# Dressing a nanobody loop by loop against a tyrosine-rich patch on NADH dehydrogenase

The site mixes several kinds of chemistry in a small area. Three target tyrosines (Y63, Y65, Y68) offer aromatic surface, Q60, Q64, Q69 and N73 want polar partners, and K70 and K155 carry positive charge. Beside them runs a loop, L149 to D152, with greasy side chains, a bare glycine and an acid. A binder has to cover the oily parts without burying polar groups unpaired.

The target is NADH dehydrogenase from Oceanobacillus, possibly one domain of it. The structures and the outcomes below all come from computation; nothing here has been measured in a lab.

Target sequence: MDSEMILKWMQERKSVRSFTEQEVDTRLIFKIIDHVRLAPSGFNAQPWRFVIVKDKNMIQKLYQYSGYQKQLNTASCVIVLYSDLLDVHGKVEDVLHPEMSPDKKRSDKKALLETLEVAPDVLQSQGYIALGYLLLALTAYSISSVPMLGFDLEKVKAMLKIKGSILSVVAAGYGVDEGHAHHRLALDEIARLYEREERSLL

The binder is a nanobody, numbered sequentially along the chain rather than by an antibody scheme.

Starting binder: QVQLQESGGGLVQPGGSLRLSCAASGSLYRFSGFGWYRQAPGKQRELVAAISLEGDTNYADSVKGRFTISRDNAKNTVYLQMNSLKPEDTAVYYCTAVDLTKRKSYWGQGTQVTVSS

Backbone model:
């Protein structure tokens, strides 16, 4: 056990765009997703849904819908992450914690239903938390990946029978290389300790 | 809104060359990539050549070494240079692109290429 292990995977996770012919075991992908689903979400809405694509003809169609992004030519599988708020609505009772009082359950159910109606994009965006979990978990199993956006989304949704909003399309496999080195803003550009101002002596 | 207009097709003898153009109605940087497809009579439409935003190219085996896809970002135009043309290259050629922002595909109307002696 090593508390530094998660930090090491954060350092190692890089977008890799070329993969070997070795296939990723489908059972391993589902094992990974079984842990990714423990990600937090507002009101425990759990809006994330996954489609795993391994069929080479379907991946070739995804290549076309992506504007010919090369990583799809060698990917072992593609994991399509989407938010399905209609399915969230149908599962509102199922996500309530069983240890809540009846009054708390009613209150939380009402809040979730109201949020679905007036601010659905807040719930939809919670799916990106699962994306972060997925990318790290893949890295922990030495599976390389790259998340992608530039797709014809209506074609992807039609092909995969997705109802909802696609958040990311992830090409995955065993990488040929380690990807590009990270380039990130410096820590002091993105984080600061809040300091209380000294009170006036007037 | 986005329009793709092909040109440069025509009748050519076997062994000849043609250069197809695909003029976009806006900047090429809007698109994640471009493809040239062709469809011969009675055949399914097939991808011939592709170029991504990063410049990576891909070609069908039947045209490798004879066809070259390229783009001119200043002229908002994608090209398909077709050399050593054969009768089996006879088809309607279509330009297509995927818009990064609207996440939608666009297709041109097609241009006829006929290779005949």
């Amino acid at each position: 056990m090593d508390s530094e292990m998660i930090l090491k995977w954060m350092q190692e996770r890089k977008s890799v765009r070329s993969f070997t012919e070795q296939e990723v075991d489908t059972r391993l992908i589902f094992k990974i997703i079984d842990h990714v689903r423990l990600a937090p979400s507002g009101f425990n809405a759990q809006p994330w849904r996954f489609v795993i694509v391994k069929d080479k003809n379907m991946i070739q169609k995804l290549y076309q819908y992506s504007g010919y992004q090369k990583q799809l030519n060698t990917a072992s599988c593609v994991i399509v992450l989407y938010s399905d708020l209609l399915d969230v609505h149908g599962k509102v009772e199922d996500v309530l914690h069983p240890e809540m009082s009846p009054d708390k359950k009613r209150s939380d159910k009402k809040a979730l239903l109201e949020t679905l109606e007036v601010a659905p994009d807040v719930l939809q965006s919670q799916g990106y938390i699962a994306l972060g979990y997925l990318l790290l978990a893949l890295t922990a199993y030495s599976i390389s990946s790259v998340p992608m956006l530039g797709f014809d989304l209506e074609k992807v949704k039609a092909m995969l029978k997705i109802k909802g909003s696609i958040l990311s399309v992830v090409a995955a496999g065993y990488g040929v290389d380690e990807g590009h080195a990270h380039h990130r803003l410096a820590l002091d550009e993105i984080a600061r300790l809040y300091e209380r101002e000294e009170r006036s002596l007037l | 809104q986005v329009q793709l207009q092909e040109s440069g097709g025509g009748l050519v003898q076997p062994g000849g060359s043609l250069r197809l153009s695909c003029a976009a109605s806006g900047s090429l940087y809007r698109f994640s990539g471009f493809g040239w497809y062709r469809q011969a009579p009675g055949k399914q439409r097939e991808l011939v050549a592709a170029i991504s935003l990063e410049g990576d190219t891909n070609y069908a085996d039947s045209v490798k070494g004879r066809f070259t896809i390229s783009r001119d970002n200043a002229k908002n135009t994608v090209y398909l240079q077709m050399n050593s043309l054969k009768p089996e290259d006879t088809a309607v050629y279509y330009c297509t692109a995927v818009d990064l922002t609207k996440r939608k595909s666009y297709w041109g109307q097609g241009t006829q290429v006929t290779v005949s002696s």

In this starting model, CDR3 lies along the target's 149–153 stretch, CDR2 faces Y63, Y68 and K70, and CDR1 sits over S66 to Y68 and G150. Each round is compared with the best design so far, the baseline.

## Round 1: positions 34, 58 and 105

The changes are F to N at position 34 (CDR1), N to A at position 58 (CDR2) and S to Y at position 105 (CDR3). Together they are disfavored by the calculation, and the baseline stays. Before, F34 sits near target Y68, N58 hydrogen-bonds to Y63, and S105 bonds to D152 through both backbone and side chain. Afterwards the model finds no placement it trusts. A at 58 cannot replace N's side-chain hydrogen bond, which may contribute, but the three effects can't be separated.

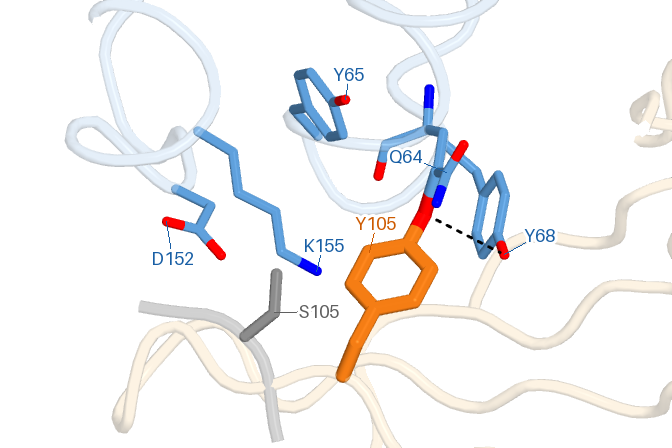
Close-up of S to Y at position 105, old side chain gray, new one orange, and target residues Q64, Y65, Y68, D152 and K155 blue. Only one of the repeated predictions is pictured each time, with dashes for its possible hydrogen bonds; the text counts only contacts that most of the models share.

## Round 2: positions 35 and 98

Here G becomes W at position 35 in CDR1, and V becomes S at position 98 in CDR3. The calculation disfavors the pair, so the baseline is unchanged. G35 only skims Y68, while V98 rests against G67 and F151; the variant has no reliable pose. W is far bulkier than G, and S is less oily than V, so either could plausibly hurt.

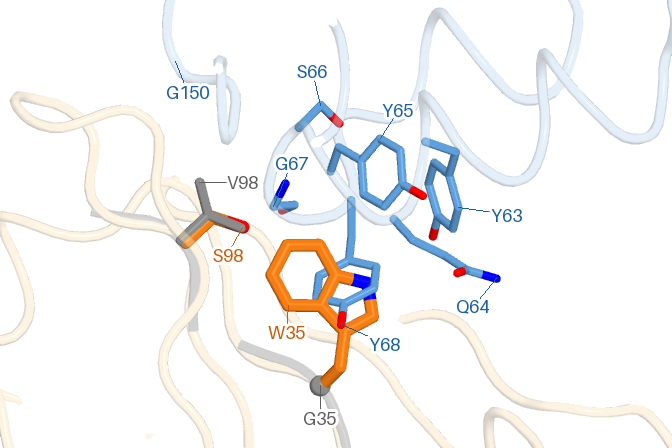
Close-up of V to S at position 98 and G to W at position 35, laid onto the earlier design's pose, with target residues Y63, Q64, Y65, S66, G67, Y68 and G150.

## Round 3: positions 33, 34 and 56

This round combines G to D at position 33 and F to Y at position 34, both in CDR1, with D to L at position 56 in CDR2. It is disfavored by the calculation and is not carried forward. In the baseline, D56 forms a salt bridge with the target's K70, while G33 and F34 lie close to Y68. The variant's binding mode is uncertain. L has no charge to offer K70, a likely part of the problem, though not an isolated one.

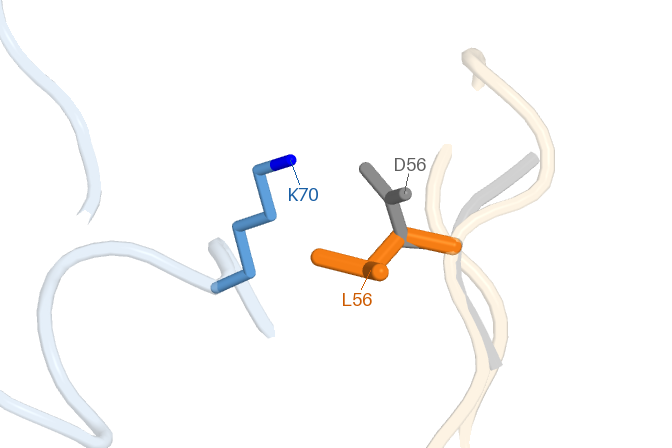
Close-up of D to L at position 56, laid onto the earlier design's pose, with target residue K70.

## Round 4: positions 35, 56 and 105

Now the changes are G to T at position 35, D to N at position 56 and S to P at position 105. Again the calculation disfavors the set, and the baseline holds. N keeps D's approximate size but not its negative charge, so the salt bridge to K70 cannot form. P also lacks the hydroxyl that S105 carries beside D152. Either loss might explain why the modelled complex is no longer trustworthy.

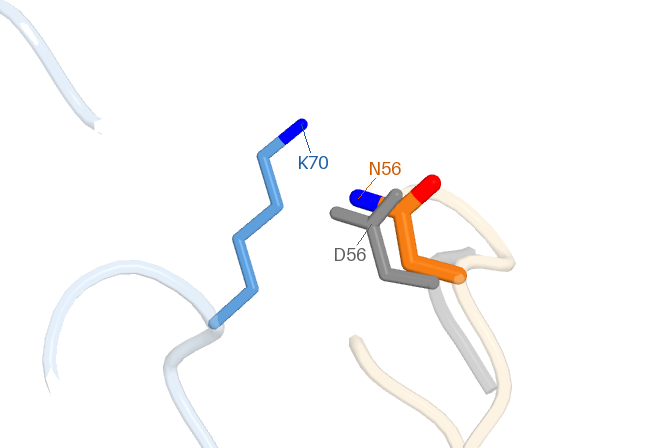
Close-up of D to N at position 56, laid onto the earlier design's pose, with target residue K70.

## Round 5: positions 56, 58 and 103

D to Y at position 56 and N to F at position 58 alter CDR2, while R to V at position 103 alters CDR3. The combination is disfavored by the calculation, leaving the baseline in place. R103 starts out packed against L153, with a backbone-to-backbone hydrogen bond there too; D56 pairs with K70 and N58 with Y63. No dependable pose survives. Two charged side chains and one polar one give way to less polar groups, a plausible but unresolved cause.

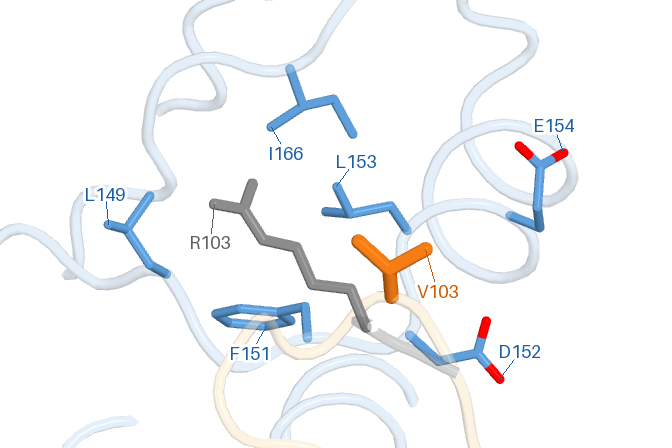
Close-up of R to V at position 103, laid onto the earlier design's pose, with target residues L149, F151, D152, L153, E154 and I166.

## Round 6: positions 31 and 58

F becomes M at position 31 in CDR1, and N becomes D at position 58 in CDR2. This pair is strongly favored by the calculation and becomes the new baseline. Residue 31 has no lasting target contact before or after. D58 gives up the hydrogen bond to Y63 and merely sits near Y63 and N73. Elsewhere, L100 now packs against G150 and R103 against L149, but S32 loses its hydrogen bonds to the backbone of S66 and G150, and V98 loses F151. This mixed exchange doesn't account for so large a gain, and neither change can claim it.

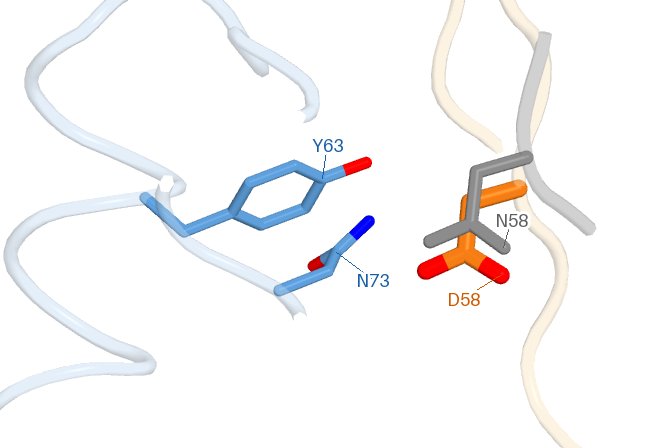
Close-up of N to D at position 58, with target residues Y63 and N73.

## Round 7: positions 28 and 105

The changes are L to I at position 28 in CDR1 and S to T at position 105 in CDR3. The calculation neither favors nor disfavors them, and the baseline is kept. Position 28 has no steady contact with the target either way. T105 preserves both kinds of hydrogen bond to D152 and adds packing against K155, while T96 gains a hydrogen bond to Y68. T shares S's hydroxyl, which probably explains why the swap is tolerated.

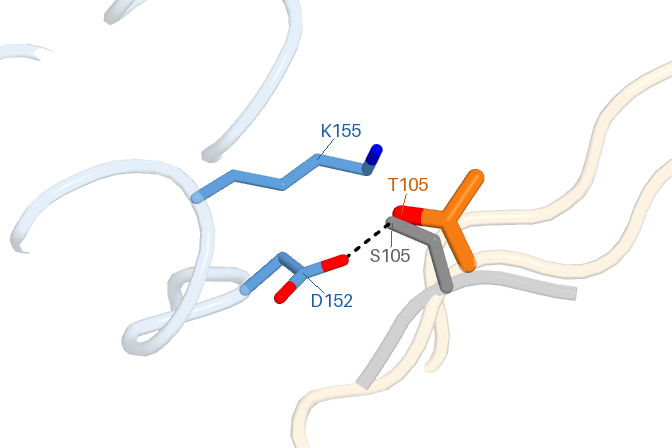
Close-up of S to T at position 105, with target residues D152 and K155.

## Round 8: positions 98 and 100

Both changes fall in CDR3: V to T at position 98 and L to K at position 100. They are disfavored by the calculation, so the baseline remains. T98 still packs on G67, and K100 still covers G150 while adding Q69; L47 even picks up Y63. Contacts alone therefore don't explain the drop. One possibility is that a charged K is a poorer fit than oily L in this spot.

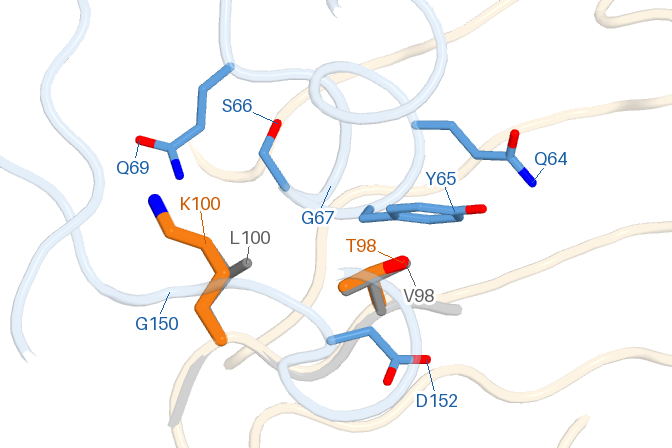
Close-up of V to T at position 98 and L to K at position 100, with target residues Q64, Y65, S66, G67, Q69, G150 and D152.

## Round 9: positions 52 and 58

In CDR2, S becomes N at position 52 and D becomes H at position 58. The calculation disfavors the pair, and the baseline carries on. Yet the contacts look richer: N52 packs on Y68 and hydrogen-bonds to its backbone, where S52 was only nearby, and H58 packs against Y63. L47 reaches Y63 as well. The added contacts don't explain the result; losing D58's negative charge is one candidate.

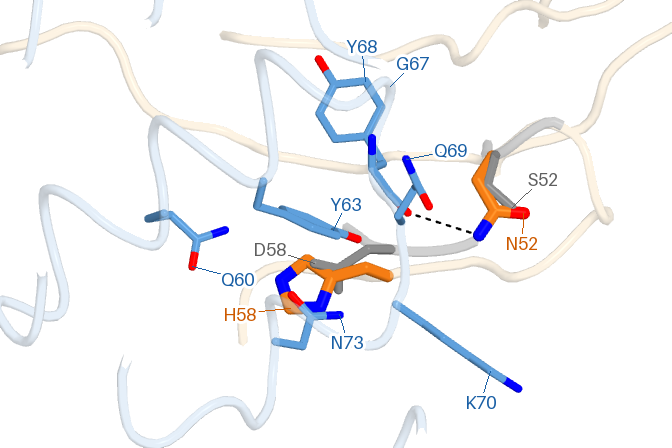
Close-up of S to N at position 52 and D to H at position 58, with target residues Q60, Y63, G67, Y68, Q69, K70 and N73.

## Round 10: positions 28, 53 and 54

L to K at position 28 (CDR1) joins L to E at position 53 and E to D at position 54 (both CDR2). The set is favored by the calculation and becomes the new baseline. None of the three gains a firm target contact: 53 stays at the edge of G67, and 28 and 54 remain free. Around them, L47 shifts from Y68 to Y63, A50 also packs on Y63, and D58 hydrogen-bonds to N73, while Y37 loses Q64 and R103 loses L149. How the changes cause this shift is unclear, and credit stays shared.

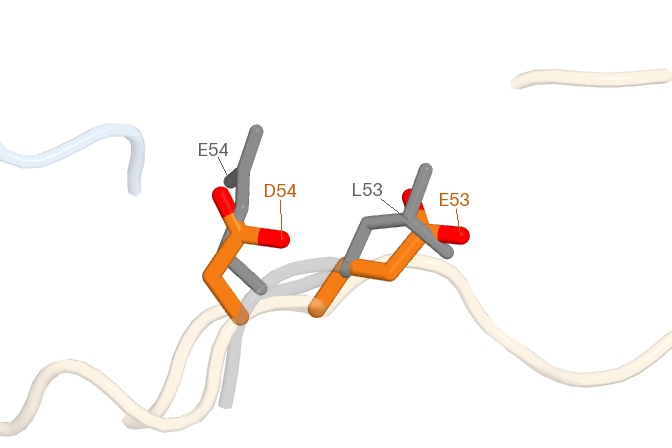
Close-up of L to E at position 53 and E to D at position 54, with no target residue close enough to be drawn.

## Round 11: positions 33 and 53

G to D at position 33 in CDR1 is paired with E to Y at position 53 in CDR2. This round is strongly disfavored by the calculation, and the baseline stands. G33 previously lay close to G67 and Y68, with E53 at the edge of G67; the new version yields no believable pose. D brings both bulk and charge to a spot that held bare G, a reasonable suspect, although Y53 may share the blame.

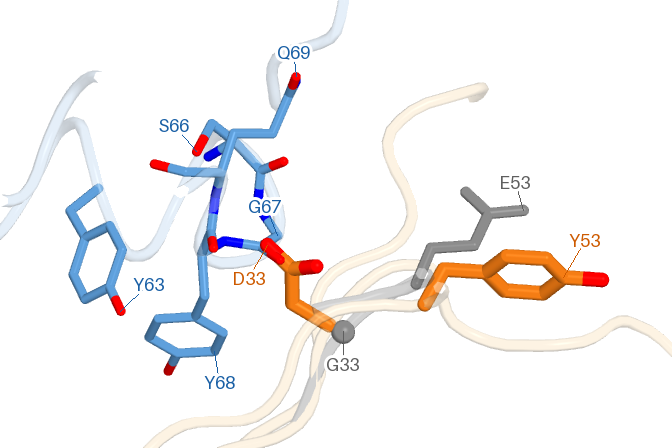
Close-up of G to D at position 33 and E to Y at position 53, laid onto the earlier design's pose, with target residues Y63, S66, G67, Y68 and Q69.

## Round 12: positions 52 and 102

S becomes N at position 52 in CDR2, and K becomes E at position 102 in CDR3. The two are favored by the calculation and define the new baseline. N52 packs on Y68 and hydrogen-bonds to its backbone, whereas S52 was merely close by. Residue 102 touches nothing steadily in either form. N's polar amide suits an exposed backbone, a likely help, but E102's share is unknown.

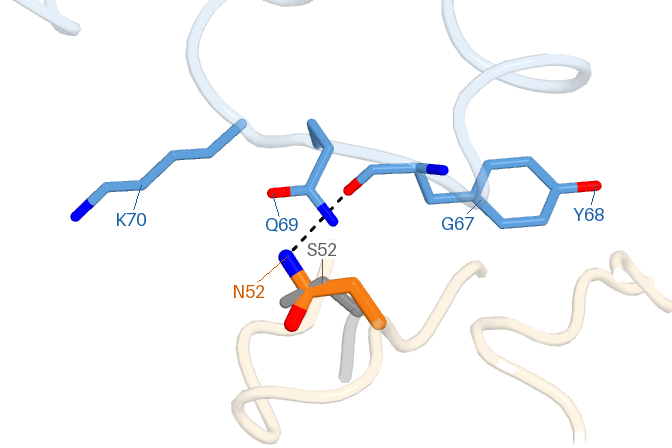
Close-up of S to N at position 52, with target residues G67, Y68, Q69 and K70.

## Round 13: positions 32, 33 and 105

The changes are S to H at position 32 and G to R at position 33 in CDR1, plus S to G at position 105 in CDR3. The calculation strongly disfavors them, and the baseline is retained. S105 now bonds to both D152 and K155 through backbone and side chain, and it packs on D152. G has no side chain to keep half of that network, which may matter, but H32 and R33 also crowd the area near G67. No convincing pose results.

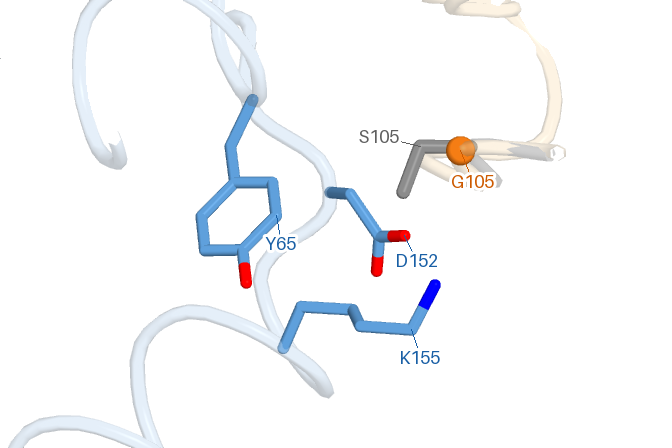
Close-up of S to G at position 105, laid onto the earlier design's pose, with target residues Y65, D152 and K155.

## Round 14: positions 54 and 98

D to A at position 54 (CDR2) comes with V to L at position 98 (CDR3). Together they are strongly disfavored by the calculation, so the baseline does not move. L98 touches more than V98 did, adding S66, F151 and D152 to G67. Meanwhile L47 leaves Q60 and Y63 for Y68, and A50 loses Y63. The larger L may disturb its neighbors' fit, though D54's lost charge is not ruled out.

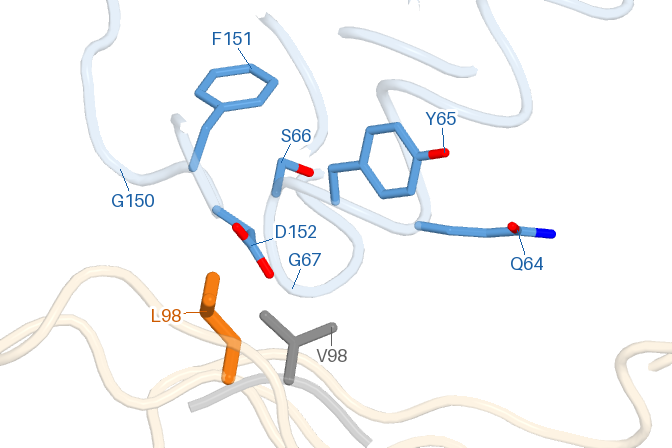
Close-up of V to L at position 98, with target residues Q64, Y65, S66, G67, G150, F151 and D152.

## Round 15: positions 35 and 105

G turns into F at position 35 in CDR1, and S into N at position 105 in CDR3. The result is strongly disfavored by the calculation; the baseline is untouched. G35 sits just beside Y68, and S105 holds its network with D152 and K155. With both replaced, the model cannot place the binder confidently. N is polar but larger than S and has no hydroxyl, while F adds great bulk at 35; either could be responsible.

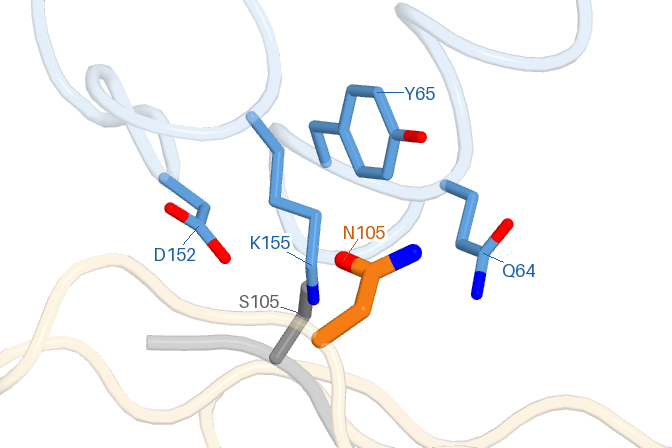
Close-up of S to N at position 105, laid onto the earlier design's pose, with target residues Q64, Y65, D152 and K155.

## Round 16: positions 34 and 54

F to Y at position 34 in CDR1 accompanies D to N at position 54 in CDR2. The calculation is indifferent to the pair, and the baseline continues. Y34 stays as loosely placed beside Y68 as F34 was, and residue 54 still has no target contact. R103 gains a hydrogen bond to the backbone of F151, without a visible payoff. Y keeps F's aromatic ring, consistent with the neutral result.

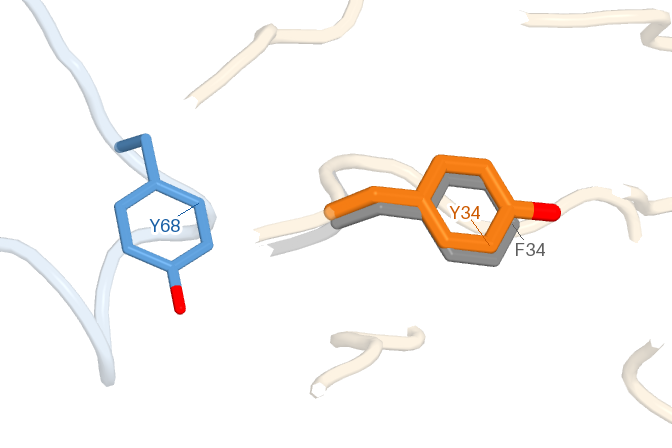
Close-up of F to Y at position 34, with target residue Y68.

## Round 17: positions 50 and 100

A to K at position 50 in CDR2 is combined with L to I at position 100 in CDR3. This is strongly disfavored by the calculation, and the baseline persists. A50 packs between Y63 and Y68, and L100 covers S66, G150 and F151; the variant loses any credible pose. A long, charged K among aromatic rings seems the likelier culprit, since I is as oily as L, but the round doesn't prove it.

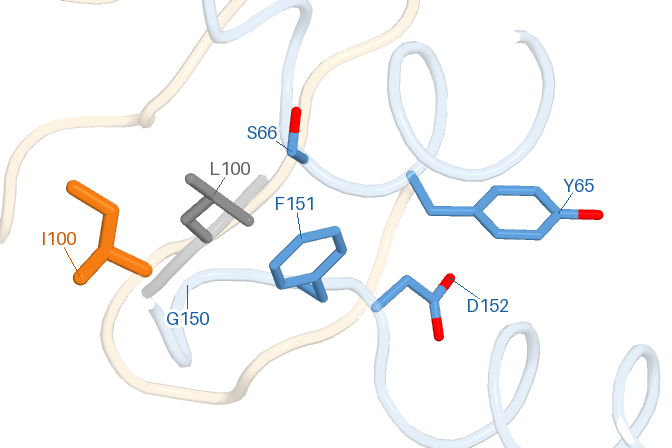
Close-up of L to I at position 100, with target residues Y65, S66, G150, F151 and D152.

## Round 18: positions 34, 53 and 58

The changes are F to Y at position 34, E to Q at position 53 and D to T at position 58. They are neither favored nor disfavored by the calculation, so the baseline is kept. Y34 and Q53 stay as close to Y68 and Q69 as their predecessors. T58 gains a hydrogen bond to Y63, while L47 loses its packing on Q60. Both 53 and 58 remain polar, which may be why little changes.

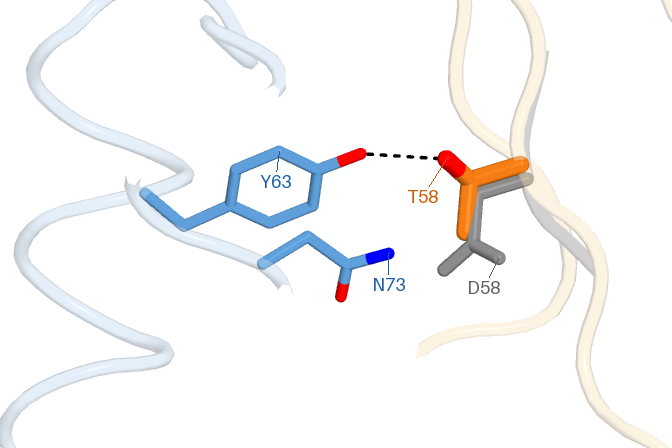
Close-up of D to T at position 58, with target residues Y63 and N73.

## The best design

The overall best is the design from round 12, strongly favored over the starting binder by the calculation. It carries K28, M31, N52, E53, D54, D58 and E102.

Final binder: QVQLQESGGGLVQPGGSLRLSCAASGSKYRMSGFGWYRQAPGKQRELVAAINEDGDTDYADSVKGRFTISRDNAKNTVYLQMNSLKPEDTAVYYCTAVDLTERKSYWGQGTQVTVSS

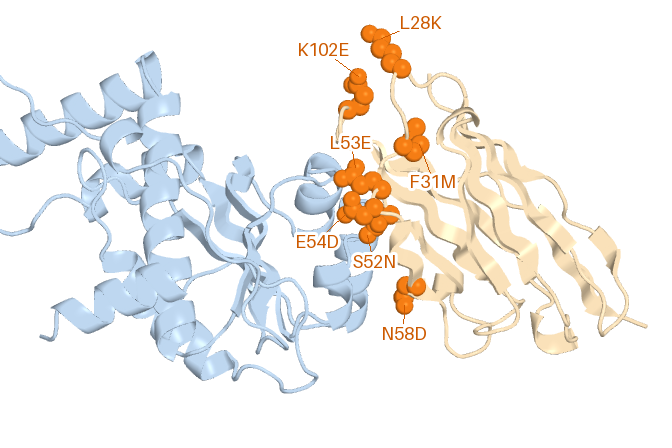
The whole final complex, with the target pale blue, the binder pale orange, and the side chains that differ from the start shown as orange spheres.

## What this target wants from a binder

The predictions favor a compact, oily center with polar groups around it. L47 and A50 cover Y63, L47 also reaches Q60, and A50 also packs on Y68. V98 sits on G67, and L100 covers S66, G150 and F151. Keep these side chains oily and near their present size: S, T and L at 98, K and I at 100, and K at 50 all appear in losing rounds, though always with other changes.

Position 105 wants a small side chain with a hydroxyl. S bonds to D152 and K155, T is tolerated, and Y, P, G and N all appear in rounds that fail. N52 suits the backbone of Y68, but it occurs in one losing round and one winning round, so it isn't sufficient alone. R103 reaches the backbone of L149 and packs on L153; its one replacement, V, was lost in a group.

In CDR1, leave G33 and G35 bare, since every larger replacement tried there belongs to a losing set. Position 34 accepts F or Y. Position 58 seems to prefer a modest polar group such as D or T, while A, F and H fall in losing rounds. D56 is worth keeping with some doubt: L, N and Y all coincide with failure, yet its salt bridge to K70 is not among the final design's main contacts.

Finally, positions 28, 31, 54 and 102 make no steady contact, so their part in the predicted gains remains unexplained. More contacts did not always mean a better outcome, and a richer-looking interface deserves caution.